# Fitting a nanobody to a leucine-rich repeat protein

How does a binder grip a surface that mixes grease, charge and bare backbone? This site on a leucine-rich repeat protein from *Streptococcus anginosus* has small hydrophobic and polar side chains along its strands, with glycines, aromatic rings and charged groups close by. A nanobody has to cover the oily parts without leaving buried polar groups short of partners.

Target sequence (possibly one domain of the protein): MPNIEVLGIGFTKIKDIRPLAQLKNLESLNLDYNEISDISALSNLSNLQAVSLEHNQLQDVSALAQKAHLTRLFLSNNPNLDINSLKTLALAELTVNESNIQNLNFLKNNPALTSITMSGNRLTSLAGIEAAKNLTSFTAA

Starting nanobody: QLQLVESGGGLVQAGGSMRLSCAASRNIDIYIMGWHRQAPGKQRELVAKIGKVFTKYADSVKGRFTISRDNTKNTVYLQMNSLKVEDTAVYYCAAERYSGDRAYWGQGTQVTVSS

Modelled complex:
Amino acid sequence: MPNIEVLGIGFTKIKDIRPLAQLKNLESLNLDYNEISDISALSNLSNLQAVSLEHNQLQDVSALAQKAHLTRLFLSNNPNLDINSLKTLALAELTVNESNIQNLNFLKNNPALTSITMSGNRLTSLAGIEAAKNLTSFTAA
Amino acid sequence: QLQLVESGGGLVQAGGSMRLSCAASRNIDIYIMGWHRQAPGKQRELVAKIGKVFTKYADSVKGRFTISRDNTKNTVYLQMNSLKVEDTAVYYCAAERYSGDRAYWGQGTQVTVSS
């Protein structure tokens, strides 16, 4: 199992993902539909290219910071998500529907973003969108 | 258990197009879905795989085939363009939870490309 590059585990009651810290070769990870809140185990998984953690209990996602290869991220349906903890180098595509996001301040911390889907949030203004210099697609319904 | 049913196969002339479908009996969000094929006298080989967060193609089909998925219909598609006689095979839909997992397989659908 230590050389696994692609892993999907979902529709469980899993809260503890500390064992995943051993899977250094992970490139693609889908952990949708679990009960995960602490993702610090992902901090040293430097090969991650795409991650989905939708329908979980996430708050702090700073473990996804500084990943040179992480370009696609799905975080929808995390009602307590602190999106401002997301500070990435290479993230191009973000989907973060239904997560109670109130403003676009996080855009300045994620300079590579080209596509954002964030429907079902709490935006009242597009203030801050000017920080997304590379944005070519924006959806917020 | 996850059940997979392929459809859309048949006879087509070289240079033509065909679309295969694979209907799953339950939600496919966490699965790695794929198409494999087996020509007469050959081993089954990967054609394409798609997960929520990645897509992979065999070198022999890149630029000609497109795999896609519709999670709301629990369905995976293989659009095959610029078909060659070498693409003649039984095409199987497969599902696995992770690379190397025990796969669920469909019964297969025949694709025959005539010159």

Every structure and effect described here was predicted, and none was measured. Residues are numbered sequentially along each chain, without an antibody numbering scheme.

At the start, the binder's I30 in CDR1 rested on target F11. In CDR2, K52 formed salt bridges with target D32 and E54, V53 lay against target S28, A50, S52 and F74, and F54 touched target V6.

## Candidate 1: S99G

Replacing this CDR3 serine with glycine was expected to help, and the candidate became the running best. The serine had only grazed target V6, and glycine made no lasting contact, but the nanobody shifted. Binder K52 gained a backbone hydrogen bond to target R72 and stopped packing against target S52, while binder V53 reached target V51 and binder R97 met target F11. Glycine may have let the loop settle differently.

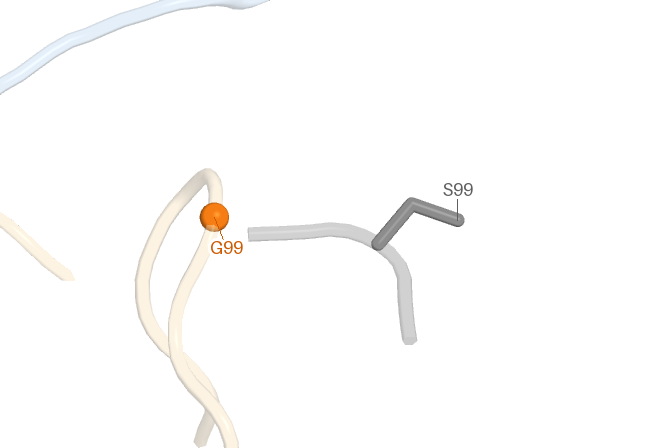
S99G with the old binder laid onto the new pose, old side chain gray and new residue orange; target residues, blue in close-ups, are too distant to appear. Here and below, any dashes link polar atoms that lie close in one sampled model; the description keeps to bonds found in a majority of the models.

## Candidate 2: I30M

Methionine at CDR1 position 30 was expected to hurt, so isoleucine stayed. Both touched target F11, but methionine traded target Y33 for N30, and binder K52 regained its packing against target S52. The stiffer, branched isoleucine may sit better beside the aromatic rings.

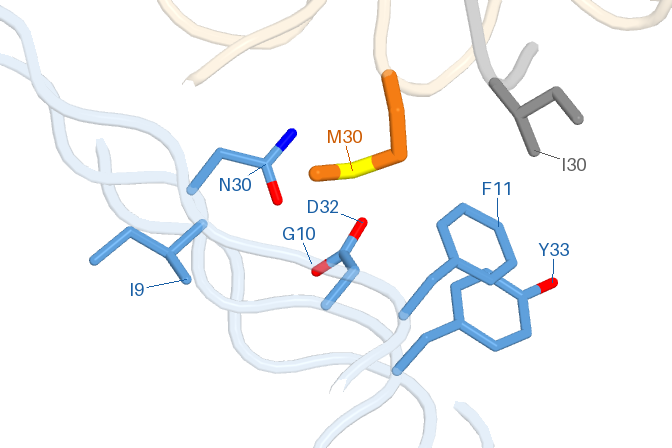
I30M beside target F11, N30, D32 and Y33.

## Candidate 3: Y98F

The CDR3 mutation Y98F was expected to help and was carried forward. Tyrosine had contacted target G8 and N30; phenylalanine kept those and added I9, G10, F11 and D32. Glycines leave backbone exposed for a flat ring to lie on, and removing the hydroxyl probably let this ring settle more fully.

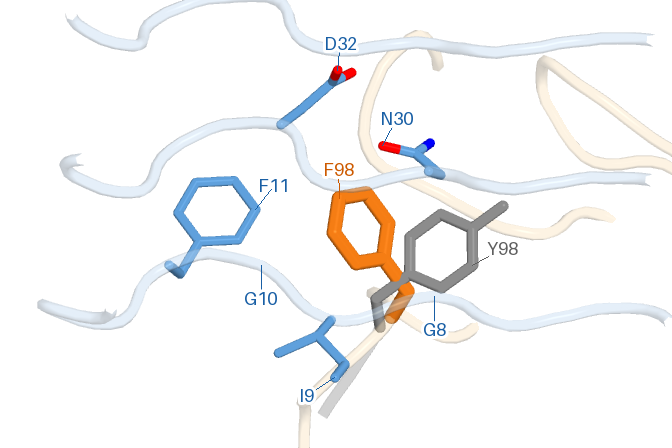
Y98F with target G8 through F11, N30 and D32.

## Candidate 4: G99E

Glutamate at CDR3 position 99 was expected to hurt badly, and glycine remained. Glycine had only brushed target G10, whereas the variant could not be placed confidently on the target. A long acidic side chain may have been hard to accommodate in this version of the loop.

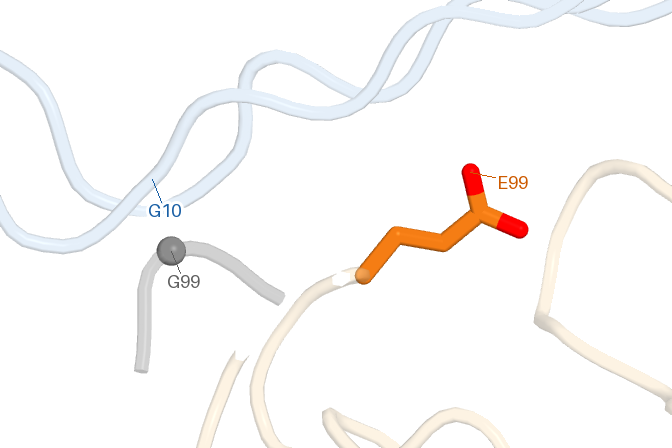
G99E laid onto the earlier pose, near target G10.

## Candidate 5: K52A

Trimming the CDR2 lysine to alanine was expected to hurt severely, so it was not kept. Lysine had paired with target D32 and E54, hydrogen-bonded to S52, leaned on F74 and made a backbone hydrogen bond to R72. With alanine, no reliable pose emerged. Losing the positive charge facing the acidic pair is a likely cause.

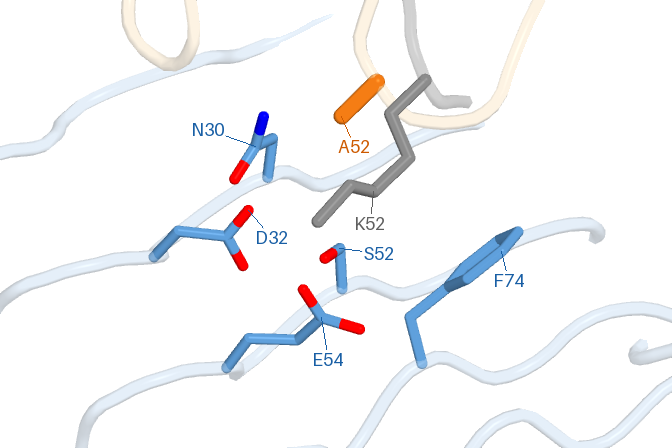
K52A among target D32, S52, E54 and F74.

## Candidate 6: K52V and V53W

Together, these neighboring CDR2 mutations were expected to hurt greatly, and both were dropped. V53 had made a backbone hydrogen bond to target S28 and nestled against S28, A50, V51 and F74. The variant had no dependable placement. The missing lysine charge, the bulky tryptophan or both could be responsible.

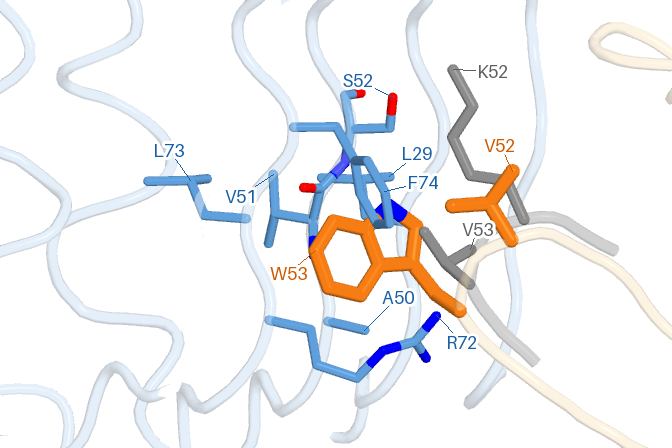
K52V and V53W laid onto the earlier pose, near target A50, S52, R72 and F74.

## Candidate 7: V53N and F98M

Pairing V53N in CDR2 with F98M in CDR3 was expected to do considerable harm, leaving the running best unchanged. Asparagine put a polar amide where valine had met target A50 and F74, and methionine removed the ring covering target G8 through F11. The resulting pose was too uncertain to interpret, and neither mutation can be blamed individually.

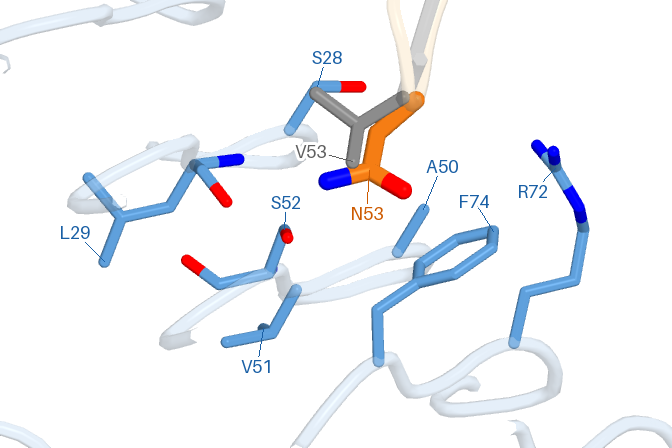
V53N laid onto the earlier pose, with target S28, A50, V51 and F74.

## Candidate 8: V53I and G99S

This candidate enlarged CDR2 position 53 and restored the original CDR3 serine, a combination expected to hurt sharply. It was discarded. No trustworthy pose replaced the old one, in which valine fitted against the target's strands. Isoleucine may have crowded that spot, but serine also reversed an earlier gain.

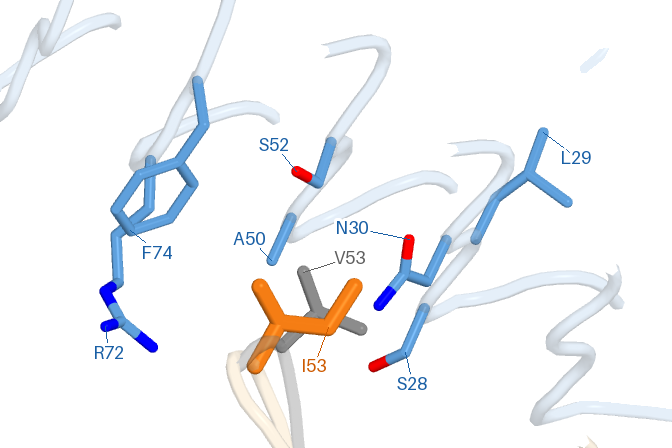
V53I near target S28, N30, A50 and F74.

## Candidate 9: R97V and F98Q

Changing these adjacent CDR3 residues was expected to hurt a great deal, and the running best stood. Valine still touched target F11, as arginine had, but glutamine retained only target G8 from phenylalanine's broad footprint. A flexible polar amide seems a poor substitute for the ring, although R97V may also have contributed.

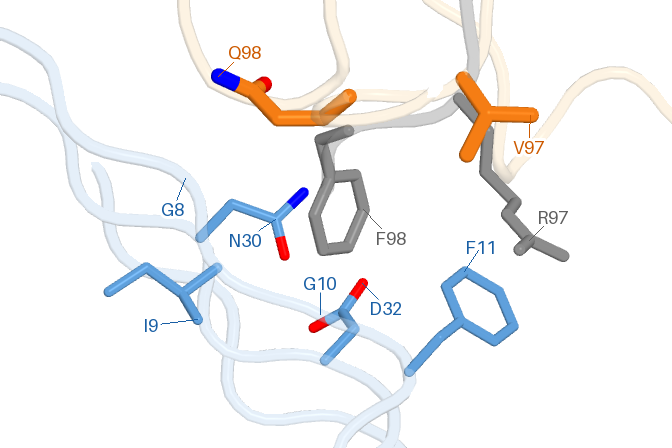
R97V and F98Q with target G8 through F11, N30 and D32.

## Candidate 10: V53T

Threonine at CDR2 position 53 was expected to hurt badly, so valine was retained. Threonine has nearly valine's shape, with a hydroxyl replacing a methyl, yet the nanobody no longer had a convincing pose. This suggests that the patch around target A50, V51 and F74 favors a nonpolar partner, since burying a hydroxyl is costly without a compensating hydrogen bond.

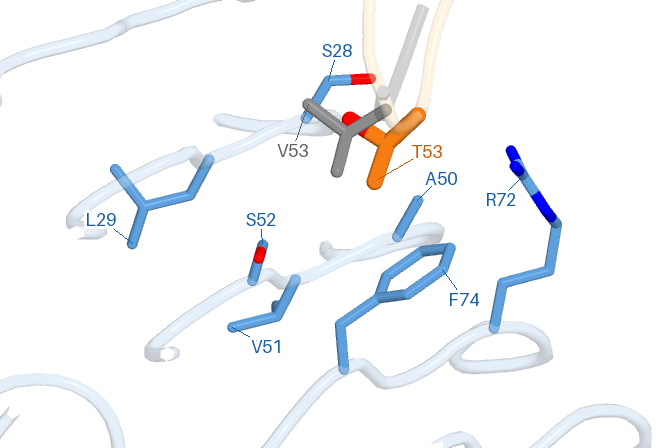
V53T laid onto the earlier pose, beside target S28, A50, V51 and F74.

## Candidate 11: R102E and A103L

Farther along CDR3, R102E and A103L were jointly expected to help, and both entered the running best. Neither position touched the target consistently before or after, so the contacts do not explain the gain. Altered charge or loop shape could matter, but the mutations were not tested separately.

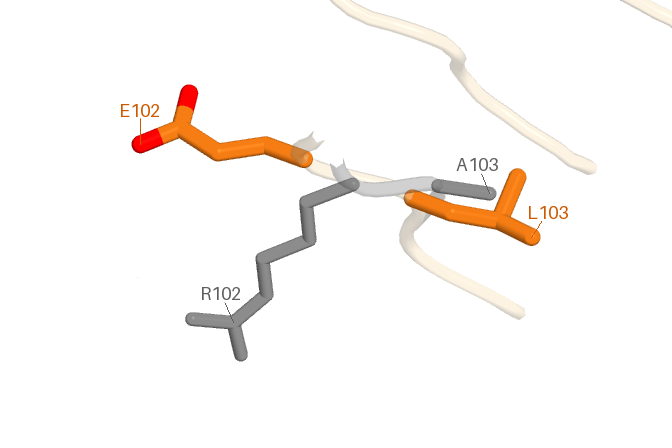
R102E and A103L, with no target residue near enough to draw.

## Candidate 12: V53I and F98L

Isoleucine in CDR2 combined with leucine in CDR3 was expected to hurt heavily, and neither was adopted. I53 kept packing against target S28, A50 and F74 and added L29 and N30, but lost the backbone hydrogen bond to S28. L98 covered much of the ring's footprint but missed target D32. Either loss could matter; touching similar residues need not mean fitting equally well.

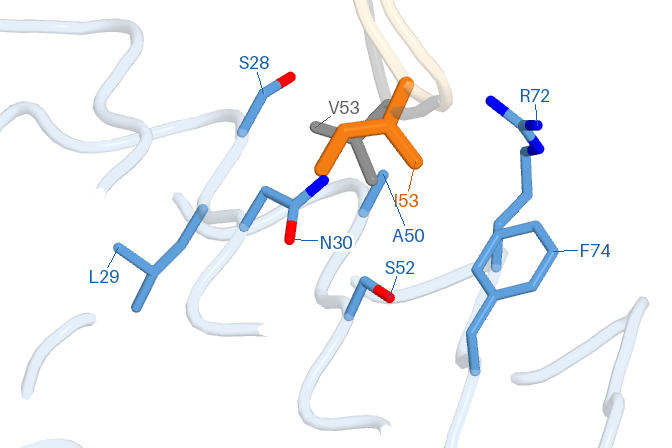
V53I among target S28, L29, N30, A50 and F74.

## Candidate 13: G99D

Aspartate at CDR3 position 99 was expected to help, making this the running best. Where glycine had skimmed target G10 and F11, aspartate packed against target I9, with no salt bridge. Its shorter side chain may fit where glutamate's did not. However, glutamate was tried before R102E and A103L arrived, so length was not the only difference.

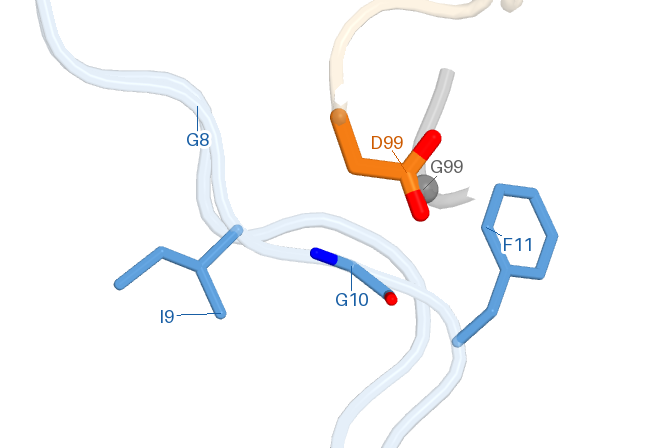
G99D beside target G8, I9, G10 and F11.

## Candidate 14: V53H

The CDR2 mutation V53H was expected to do serious harm and was set aside. Valine's seat against target S28, A50, V51 and F74 gave way to an unreliable pose. Histidine is both larger and more polar, which fits the inference that this spot prefers a compact hydrocarbon.

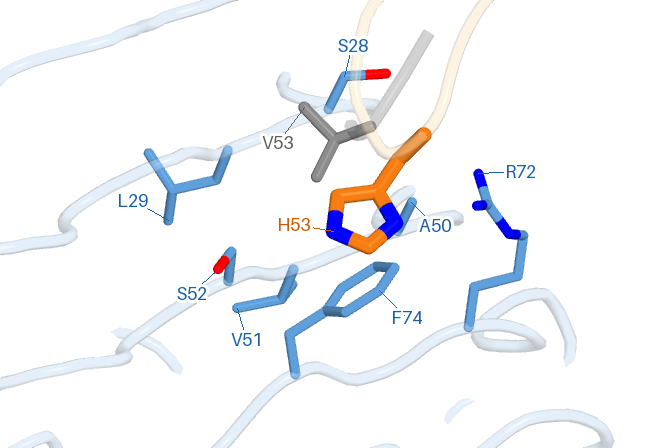
V53H laid onto the earlier pose, near target S28, A50, V51 and F74.

## Candidate 15: K56D and D99S

Reversing a CDR2 charge while returning CDR3 position 99 to serine was expected to hurt severely, so neither mutation was kept. K56 had made no persistent target contact, while D99 had rested on target I9. The variant could not be positioned with confidence. Serine had already fared worse than glycine here, but an indirect effect of K56D remains possible.

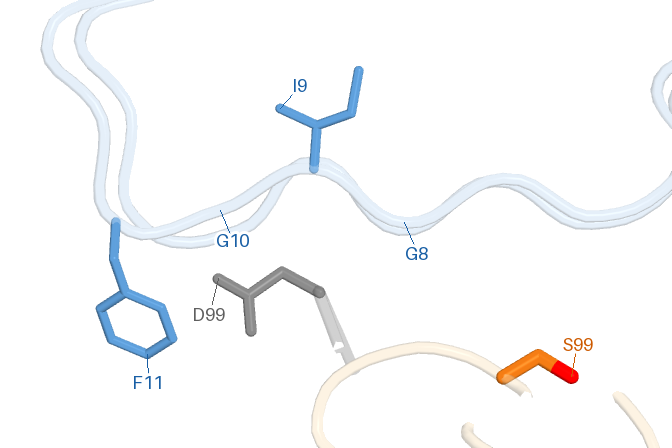
D99S laid onto the earlier pose, with target G8 through F11.

## Candidate 16: R97V

On its own, R97V in CDR3 was expected to hurt greatly, and arginine stayed. Arginine had lain against target F11; valine merely grazed target G8, and the nanobody moved. Binder D29 gained a backbone hydrogen bond to target N30 and contact with target Y33, and binder I30 reached target G10. Meanwhile, binder F98 lost target G10, F11 and N30. Arginine may therefore support the pose that seats the neighboring ring.

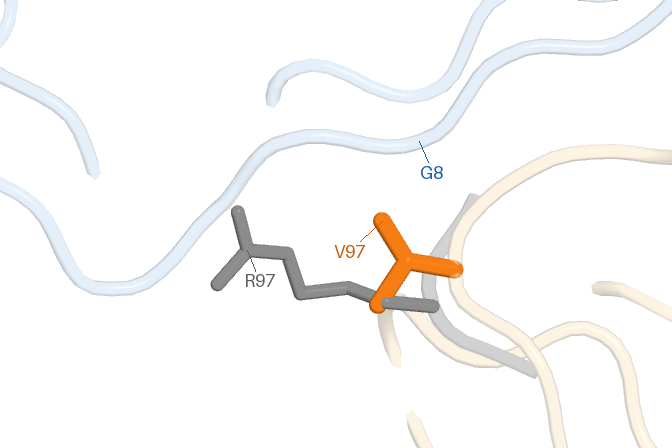
R97V with the old binder laid onto the new pose, near target G8.

## The resulting design: Y98F, S99D, R102E and A103L

Candidate 13 was the best overall, predicted to be far better than the starting nanobody and modelled with a confident interface. All its mutations lay in CDR3, with position 99 reaching aspartate by way of glycine.

Final nanobody: QLQLVESGGGLVQAGGSMRLSCAASRNIDIYIMGWHRQAPGKQRELVAKIGKVFTKYADSVKGRFTISRDNTKNTVYLQMNSLKVEDTAVYYCAAERFDGDELYWGQGTQVTVSS

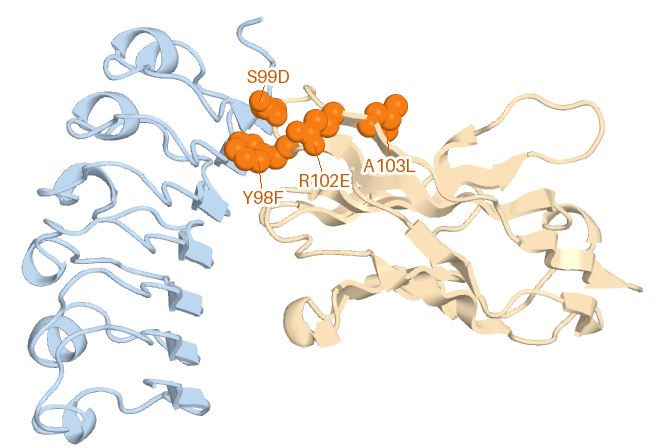
The final complex, target pale blue and binder pale orange, with side chains that differ from the start as orange spheres.

## What this target wants from a binder

The predictions favor an interface carried by binder positions 52, 53, 97 and 98. In CDR2, they favor lysine at 52, facing target D32 and E54, and a compact, nonpolar valine at 53 against the strands. In CDR3, they favor arginine at 97 beside target F11 and phenylalanine at 98 across the target's glycine-rich stretch.

Around that core, the preferred binder residues are isoleucine at 30, aspartate at 99, and E102 and L103 as a pair. Binder F54 touched target V6 but was never varied.

The predictions argue against removing the lysine at 52, putting polar or bulky groups at 53, shortening 97 to valine, or using methionine at 30. Serine and glutamate at 99 fared poorly in the settings tried. Nonaromatic residues at 98 also look risky, though each was tested only alongside another mutation.